Side-chain swaps in a minibinder against the phage XkdN-like tail assembly chaperone (TAC)

Target sequence: MSKTEIIGQATPEQIQEWKGKNGGVIFKITVTDKEEKKHVCYLRKPRRKDISAASVAARVDQLKFNETLMRQCWLGGDPEIRTDDDLFLAASGQVADIVEVAEAELEKL

Starting binder sequence: ESLLERGLRRVVEVAREKDTAAEKREAMNAAAQEFVDEFEREGQDKAEIIFAARVSKLMAEILANN

Predicted structure:
């Protein structure tokens, strides 16, 4: 019996493992496809090296900034989010939010 | 008005002046590159990062709507 289909969802145990290895914070991106199915992925917090790689890619095309961060920070989830154009475009906006959260948290220290 | 605010406003302005998604993307990339250079010249690393992420989001939104 199928209820809500969520593709790429990690187990609670996997989520706790990722949090333990990545400073206690990870991010979940959820996007909805044309069939109203949900696709999820999980990203770690961007590091300086990840941001640098994204900045270099953005010099060629600004759209690649969020694409590169998503690839660099990828922990798991549905890889179709990175390969399907519609899913990627839907996810890209949430990557920008993650960047702003990460920059604000750096100021707390 | 900060450099970040000017840059974001300018990127939106150049996109509105174009008709097609391809033209909008090209204009936005050109405008963004000028501001990235200015951020680097002034040493505003944090503002540059936020700028790049927000422009990437704006561009994705334009492509998704066309």
């Amino acid at each position: 019996m199928s209820k809500t289909e969520i593709i790429g969802q990690a187990t609670p145990e996997q989520i706790q493992e990722w949090k333990g290895k990545n400073g206690g914070v990870i991010f979940k991106i959820t996007v909805t496809d044309k069939e109203e199915k949900k696709h999820v992925c999980y990203l770690r917090k961007p590091r300086r090296k990840d941001i640098s790689a994204a900045s270099v890619a953005a010099r060629v095309d600004q759209l690649k900034f969020n694409e590169t961060l998503m690839r660099q920070c990828w922990l798991g989830g549905d890889p179709e989010i990175r390969t399907d154009d519609d899913l990627f475009l839907a996810a890209s906006g949430q990557v920008a939010d993650i960047v702003e959260v990460a920059e604000a948290e750096l100021e707390k220290l | 008005e900060s450099l970040l605010e000017r840059g974001l406003r300018r990127v939106v302005e150049v996109a509105r002046e174009k008709d097609t998604a391809a033209e909008k993307r090209e204009a936005m990339n050109a405008a963004a590159q000028e501001f990235v250079d200015e951020f680097e010249r002034e040493g505003q690393d944090k503002a540059e990062i936020i700028f790049a992420a927000r422009v990437s989001k704006l561009m994705a939104e334009i492509l998704a709507n066309n």

Every structure and binding outcome described here is a computational prediction, and none is a measurement.

1. Q: Characterise the predicted binding outcome of N29→F/A60→I, with the starting binder as the reference. A: Greatly impaired. Binder N29, in helix 2, hydrogen-bonds to target D61 and the Q62 backbone, while binder A60, in helix 3, just grazes target L63, L89 and S92. Phenylalanine cannot make those hydrogen bonds and isoleucine adds bulk, but the mutant has no reliable placement on the target, and either swap could be responsible.

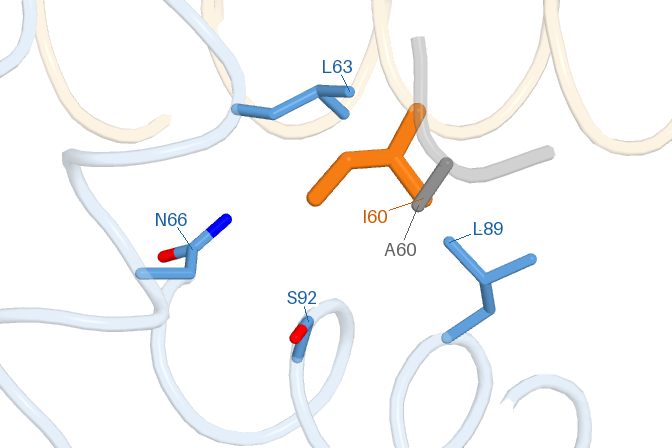
A60→I near target L63, N66, L89 and S92, with the old side chain gray, the new one orange and target residues blue. Dashes in these pictures mark polar contacts in a single prediction; the description keeps to bonds found in a majority of the models.

2. Q: Is the A53→L mutant predicted to bind worse than the reference? A: Yes, it is worse. Binder A53, in helix 3, nestles against target F65, A96 and V99, and its backbone hydrogen-bonds to target N66. With leucine the binding arrangement becomes uncertain, suggesting that this hydrophobic patch has room for little more than a methyl group.

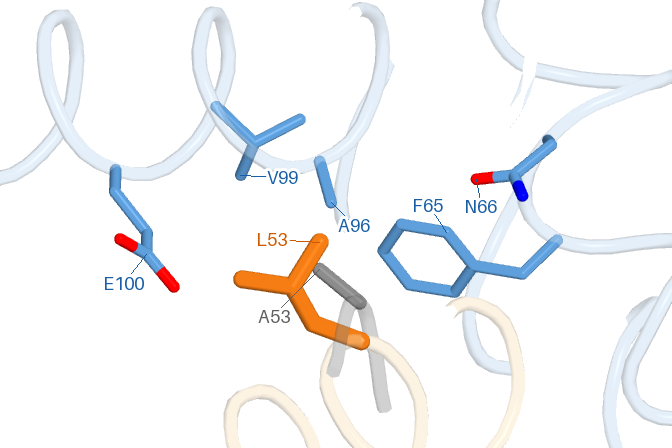
A53→L among target F65, N66, A96, V99 and E100.

3. Q: If you tried A60→I alone, what outcome for binding would you anticipate? A: A steep predicted decline. Alanine's light contact with target L63, L89 and S92 gives way to a complex that cannot be modelled reliably. This swap does damage without N29→F, perhaps because a side chain branching so close to the helix cannot bend clear of the target.

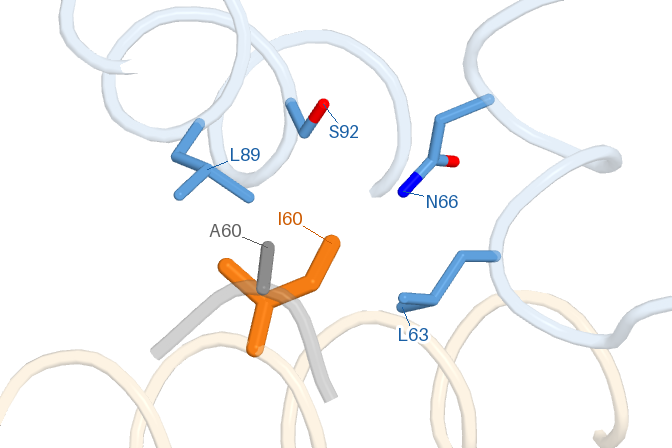
A60→I beside target L63, N66, L89 and S92.

4. Q: If V36→D/D45→E were the only difference from the reference, would binding remain the same? A: No, it is predicted to increase, and this mutant becomes the reference. Binder position 36, in helix 2, skims target R59 and Q62 either way. In helix 3, binder D45 has no steady partner, whereas E45 forms a salt bridge with target R48. Glutamate's extra reach is a plausible explanation, though this pair cannot separate the swaps.

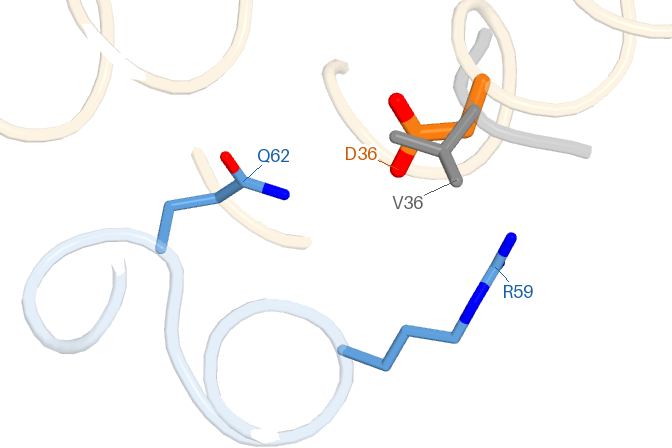
V36→D near target R59 and Q62.

5. Q: Could you say whether N29→Q/M59→I is a favourable change for binding? A: No, it is predicted to be highly unfavourable. Binder Q29 keeps the hydrogen bond to the target's Q62 backbone but loses the one to D61. In helix 3, I59 touches target Q62 and L63 as methionine does, yet binder L63 parts from target L63. Either a longer amide or a stiffer, branched side chain may spoil the fit.

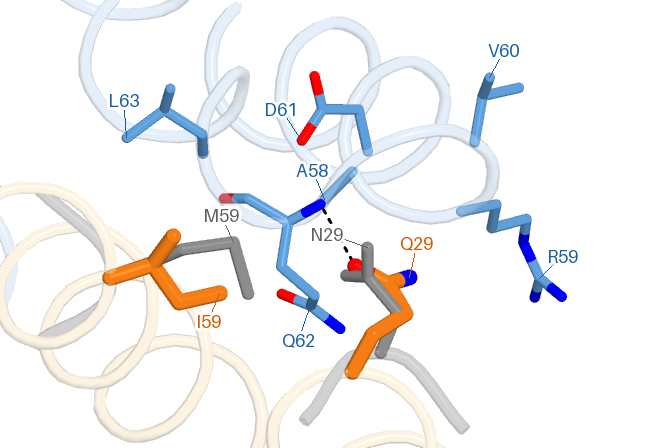
N29→Q/M59→I alongside the target stretch from A58 to L63.

6. Q: Could you help me understand how A52→V/S56→L affects recognition of the target? A: Predicted recognition suffers badly, with no dependable docking. In the reference's helix 3, A52 rests on target F65, and S56 hydrogen-bonds to the target backbone at Q62, L63 and N66. Leucine removes that hydroxyl and adds bulk where the chains run close, a likely cost, although valine may contribute too.

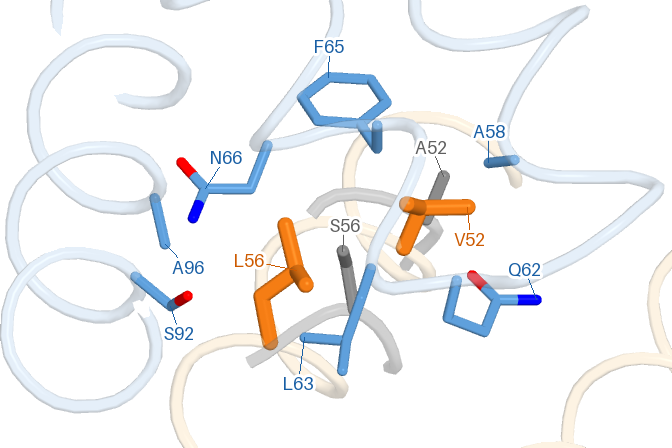
A52→V/S56→L with target Q62, L63, F65, N66 and nearby residues.

7. Q: Characterise the predicted binding outcome of A52→K/K57→R. A: Improved, and both swaps enter the reference. Binder K52 keeps alanine's contact with target F65. Further along helix 3, R57 retains lysine's contact with target G93, adds one with A96 and forms a salt bridge with D97. Arginine's long reach and broad charged group seem suited to this acidic patch, but the gain belongs to the pair.

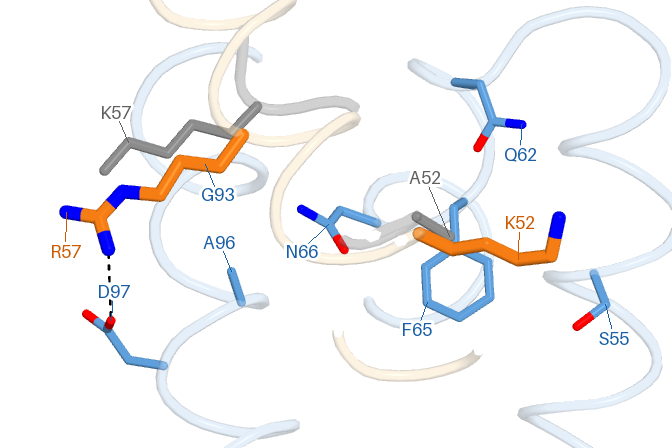
A52→K/K57→R with target residues including S55, F65, G93, A96 and D97.

8. Q: Is the R25→K mutant predicted to bind worse than the reference? A: Yes, it is worse. Either residue at this helix 2 position forms a salt bridge with target D61, but with lysine, binder N29 loses its hydrogen bond to that aspartate. Charge alone appears insufficient, and arginine may hold target D61 where both binder residues can reach it.

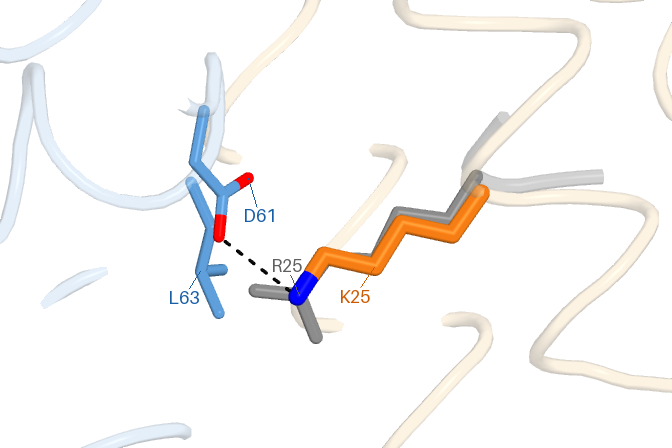
R25→K near target D61 and L63.

9. Q: If you tried R25→Y/K52→M, what outcome for binding would you anticipate? A: A predicted decline. Binder Y25 trades the salt bridge with target D61 for a hydrogen bond and leans on target L63. Binder M52 extends its contacts from target F65 to S55 and A58, and binder D37 and E40 gain salt bridges with target R59. These additions apparently fail to repay the loss of one or both positive side chains.

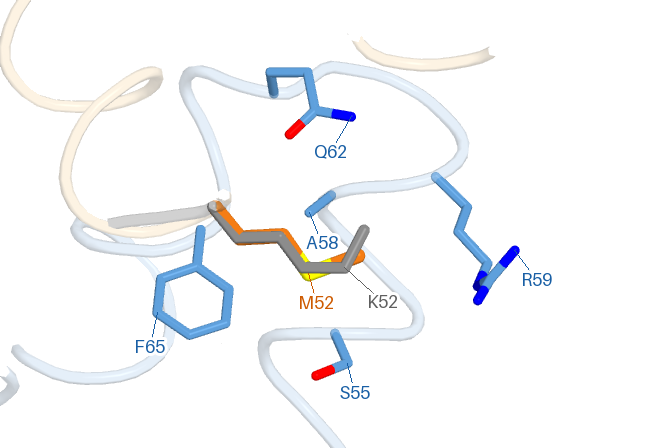
K52→M among target S55, A58, R59, Q62 and F65.

10. Q: If A53→V/M59→Y were the only difference from the reference, would binding remain the same? A: No, it is predicted to fall sharply. Binder A53 sits against target F65, A96 and V99, and binder M59 against target Q62 and L63, but the mutant's contacts are too uncertain to read. Crowding at position 53 would agree with the leucine result, although the tyrosine ring could also interfere.

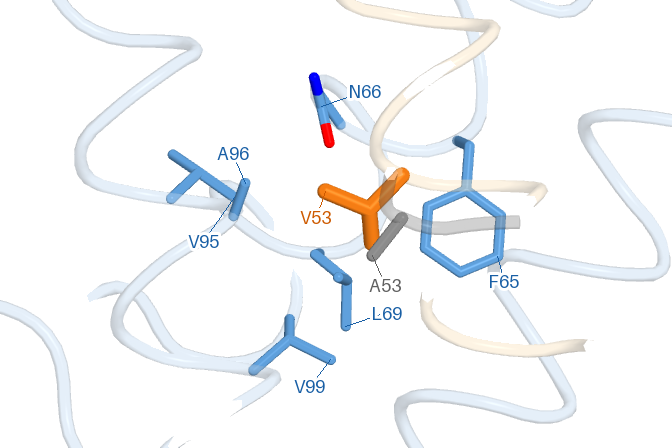
A53→V surrounded by target F65, N66, L69, V95, A96 and V99.

11. Q: Could you say whether D36→V is a favourable change for binding? A: Yes, it is predicted to be favourable, and the restored valine joins the reference. Both residues only brush target Q62, so their own contacts do not explain the gain, though binder K52 now hydrogen-bonds to target S55. The result suggests that D45→E drives the improvement in mutant 4, with V36→D merely carried along.

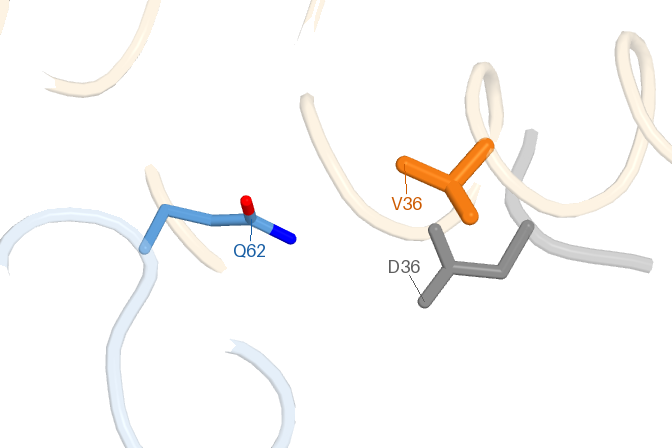
D36→V next to target Q62.

12. Q: What effect does K46→R/M59→F have on how well the binder recognises the target? A: Predicted recognition suffers greatly. Binder R46, in helix 3, keeps lysine's contacts with target E103 and E107 and adds a salt bridge to the latter. Binder F59 touches target Q62 as well as L63. However, binder E45 loses its salt bridge with target R48, and binder L63 loses target L63. Either larger side chain may be gaining contacts at its neighbours' expense.

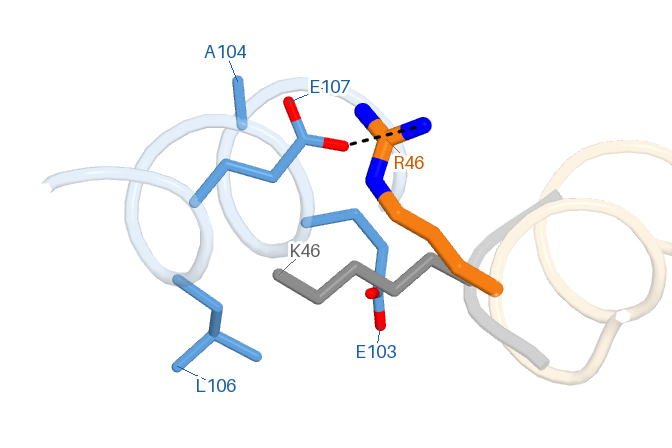
K46→R facing target E103, A104, L106 and E107.

13. Q: Characterise the predicted binding outcome of A53→E/M59→V. A: Severely impaired, with no trustworthy model of the complex. Glutamate brings bulk and charge to alanine's hydrophobic seat on target F65, A96 and V99, while valine shortens the side chain that meets target L63. Neither swap is isolated, but leucine, valine and glutamate at binder position 53 all fit the idea of a cramped site.

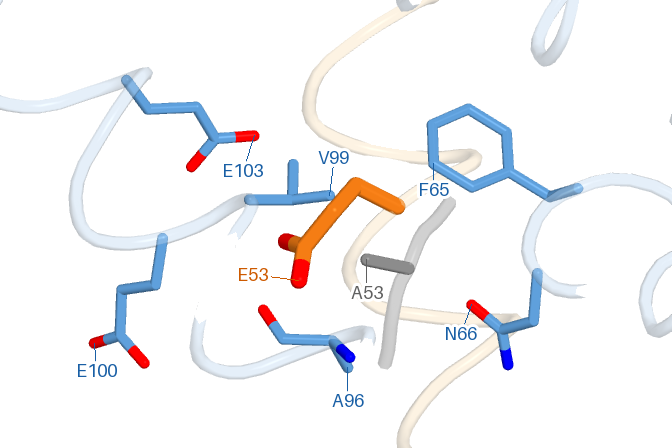
A53→E among target F65, N66, A96, V99, E100 and E103.

14. Q: Is the K52→L mutant predicted to bind worse than the reference? A: Yes, far worse. Leucine still lies against target S55 and F65 but cannot make lysine's hydrogen bond to S55. Binder I50 also loses target E103, and new contacts, including a salt bridge from binder E40 to target R59, do not compensate. Position 52 seems to benefit from a flexible stem with a charged tip.

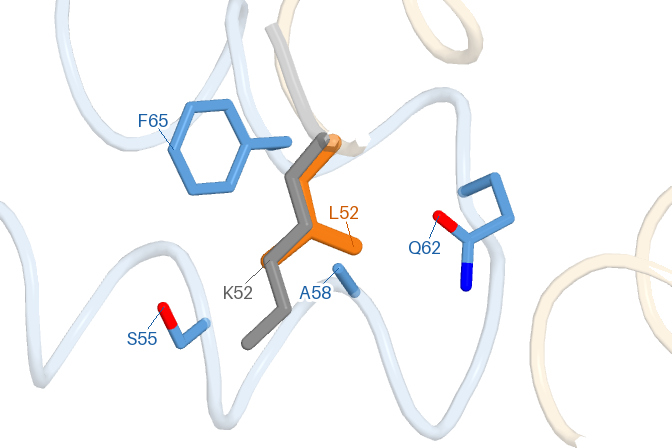
K52→L beside target S55, A58, Q62 and F65.

15. Q: If you tried K52→F/A60→Q, what outcome for binding would you anticipate? A: A predicted decline. Binder F52 spreads over target S55, A58, Q62 and F65 but gives up the hydrogen bond to S55. Binder Q60 settles against target F88 and L89, where alanine makes little contact, so position 60 can accommodate a longer side chain in this setting. Losing lysine's tip may again outweigh the broader packing, although glutamine's share is unknown.

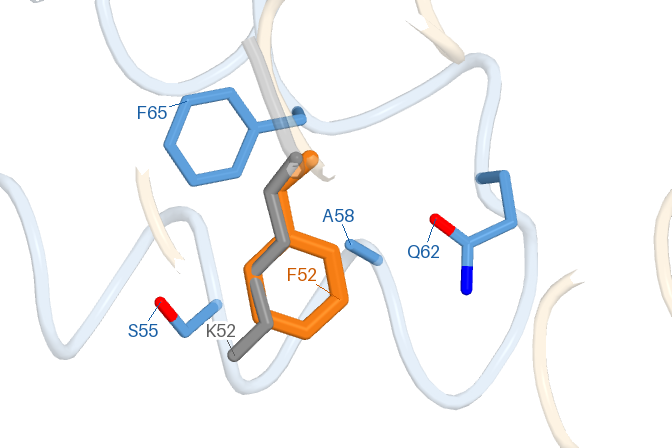
K52→F near target S55, A58, Q62 and F65.

16. Q: If N29→R/E61→T were the only difference from the reference, would binding remain the same? A: No, it is expected to drop steeply. Binder R29 contacts target Q62 but lacks asparagine's hydrogen bond to target D61, and binder A32 and V55 lose touch with that same Q62. In helix 3, the shorter T61 hardly reaches target L89, on which binder E61 rests. Both sites lose contacts, so either swap may matter.

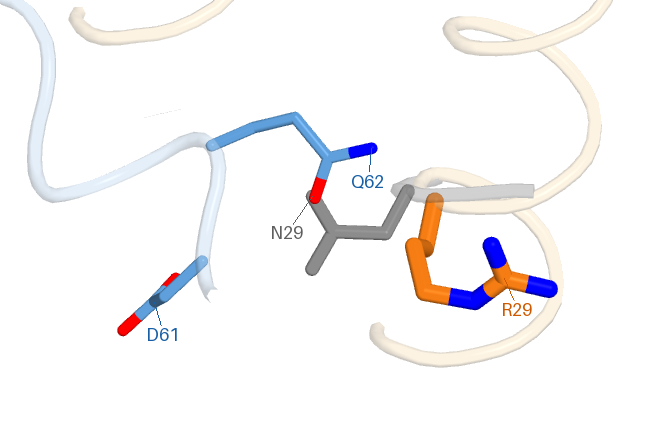
N29→R next to target D61 and Q62.

17. Q: Could you say whether N29→R alone is a favourable change for binding? A: No, it is predicted to be highly unfavourable, even with binder E61 intact. Arginine again keeps target Q62 and loses D61, and binder L63 separates from target L63. Together with the phenylalanine and glutamine mutants, this suggests that asparagine's short amide is well sized to link target D61 and the Q62 backbone.

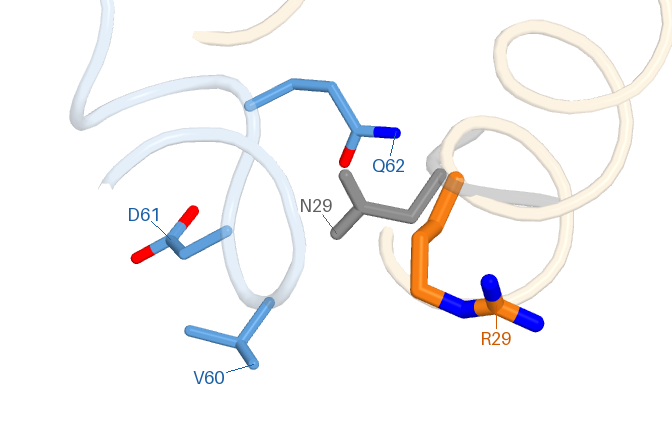
N29→R beside target V60, D61 and Q62.

18. Q: Could you help me understand how A32→L/E45→R affects recognition of the target? A: Predicted recognition suffers heavily. Binder L32, in helix 2, touches target Q62 as alanine does, but nearby binder N29 loses its hydrogen bonds to target D61 and Q62. Binder R45 forfeits the salt bridge with target R48 and only grazes I51. Leucine may wedge the chains apart and arginine may be repelled by like charge, but their effects cannot be separated.

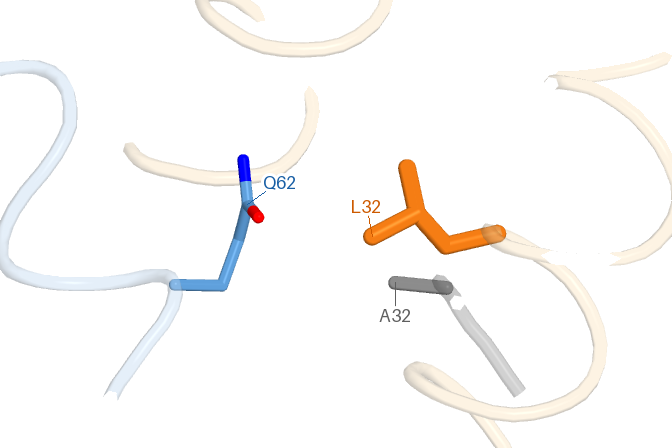
A32→L next to target Q62.

The best design overall is mutant 11, which differs from the start by D45→E/A52→K/K57→R and is predicted to bind far better, with a confidently modelled interface.

Final binder sequence: ESLLERGLRRVVEVAREKDTAAEKREAMNAAAQEFVDEFEREGQEKAEIIFKARVSRLMAEILANN

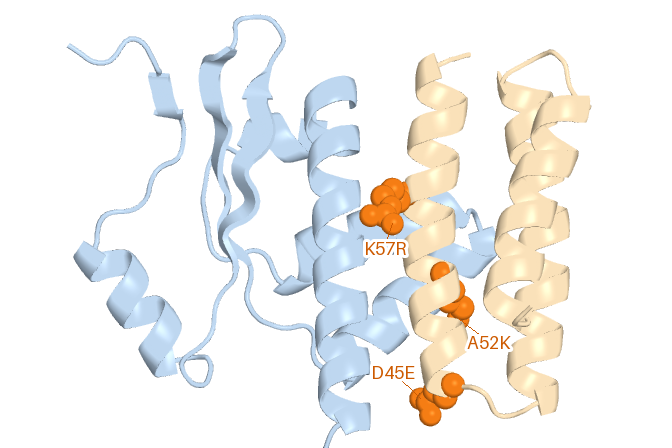
The whole final complex, with the target pale blue, the binder pale orange and the side chains that differ from the start as orange spheres.

The predictions favour a binder whose helix 3 presents small residues at the centre of the interface: A53 against target F65, A96 and V99, S56 hydrogen-bonding to the target backbone, and A60 near target L89. Around them, they favour long charged side chains: E45 for target R48, K52 for target S55 and F65, R54 for target E100, and R57 for target D97 and E100. Flexible M59 and hydrophobic L63 on the binder cover target L63. On helix 2, the preferred set is R25, N29 and a small A32 facing target D61 and Q62, with valine rather than aspartate at binder position 36.

The predictions argue against enlarging binder A53, placing isoleucine at 60, making K52 hydrophobic, or replacing R25 or N29, even with similar residues. Swaps at binder A32, S56 and M59, and charge reversal at E45, also warrant caution, although they appear only in pairs. Added contacts tend not to help when they come at the cost of existing hydrogen bonds and salt bridges.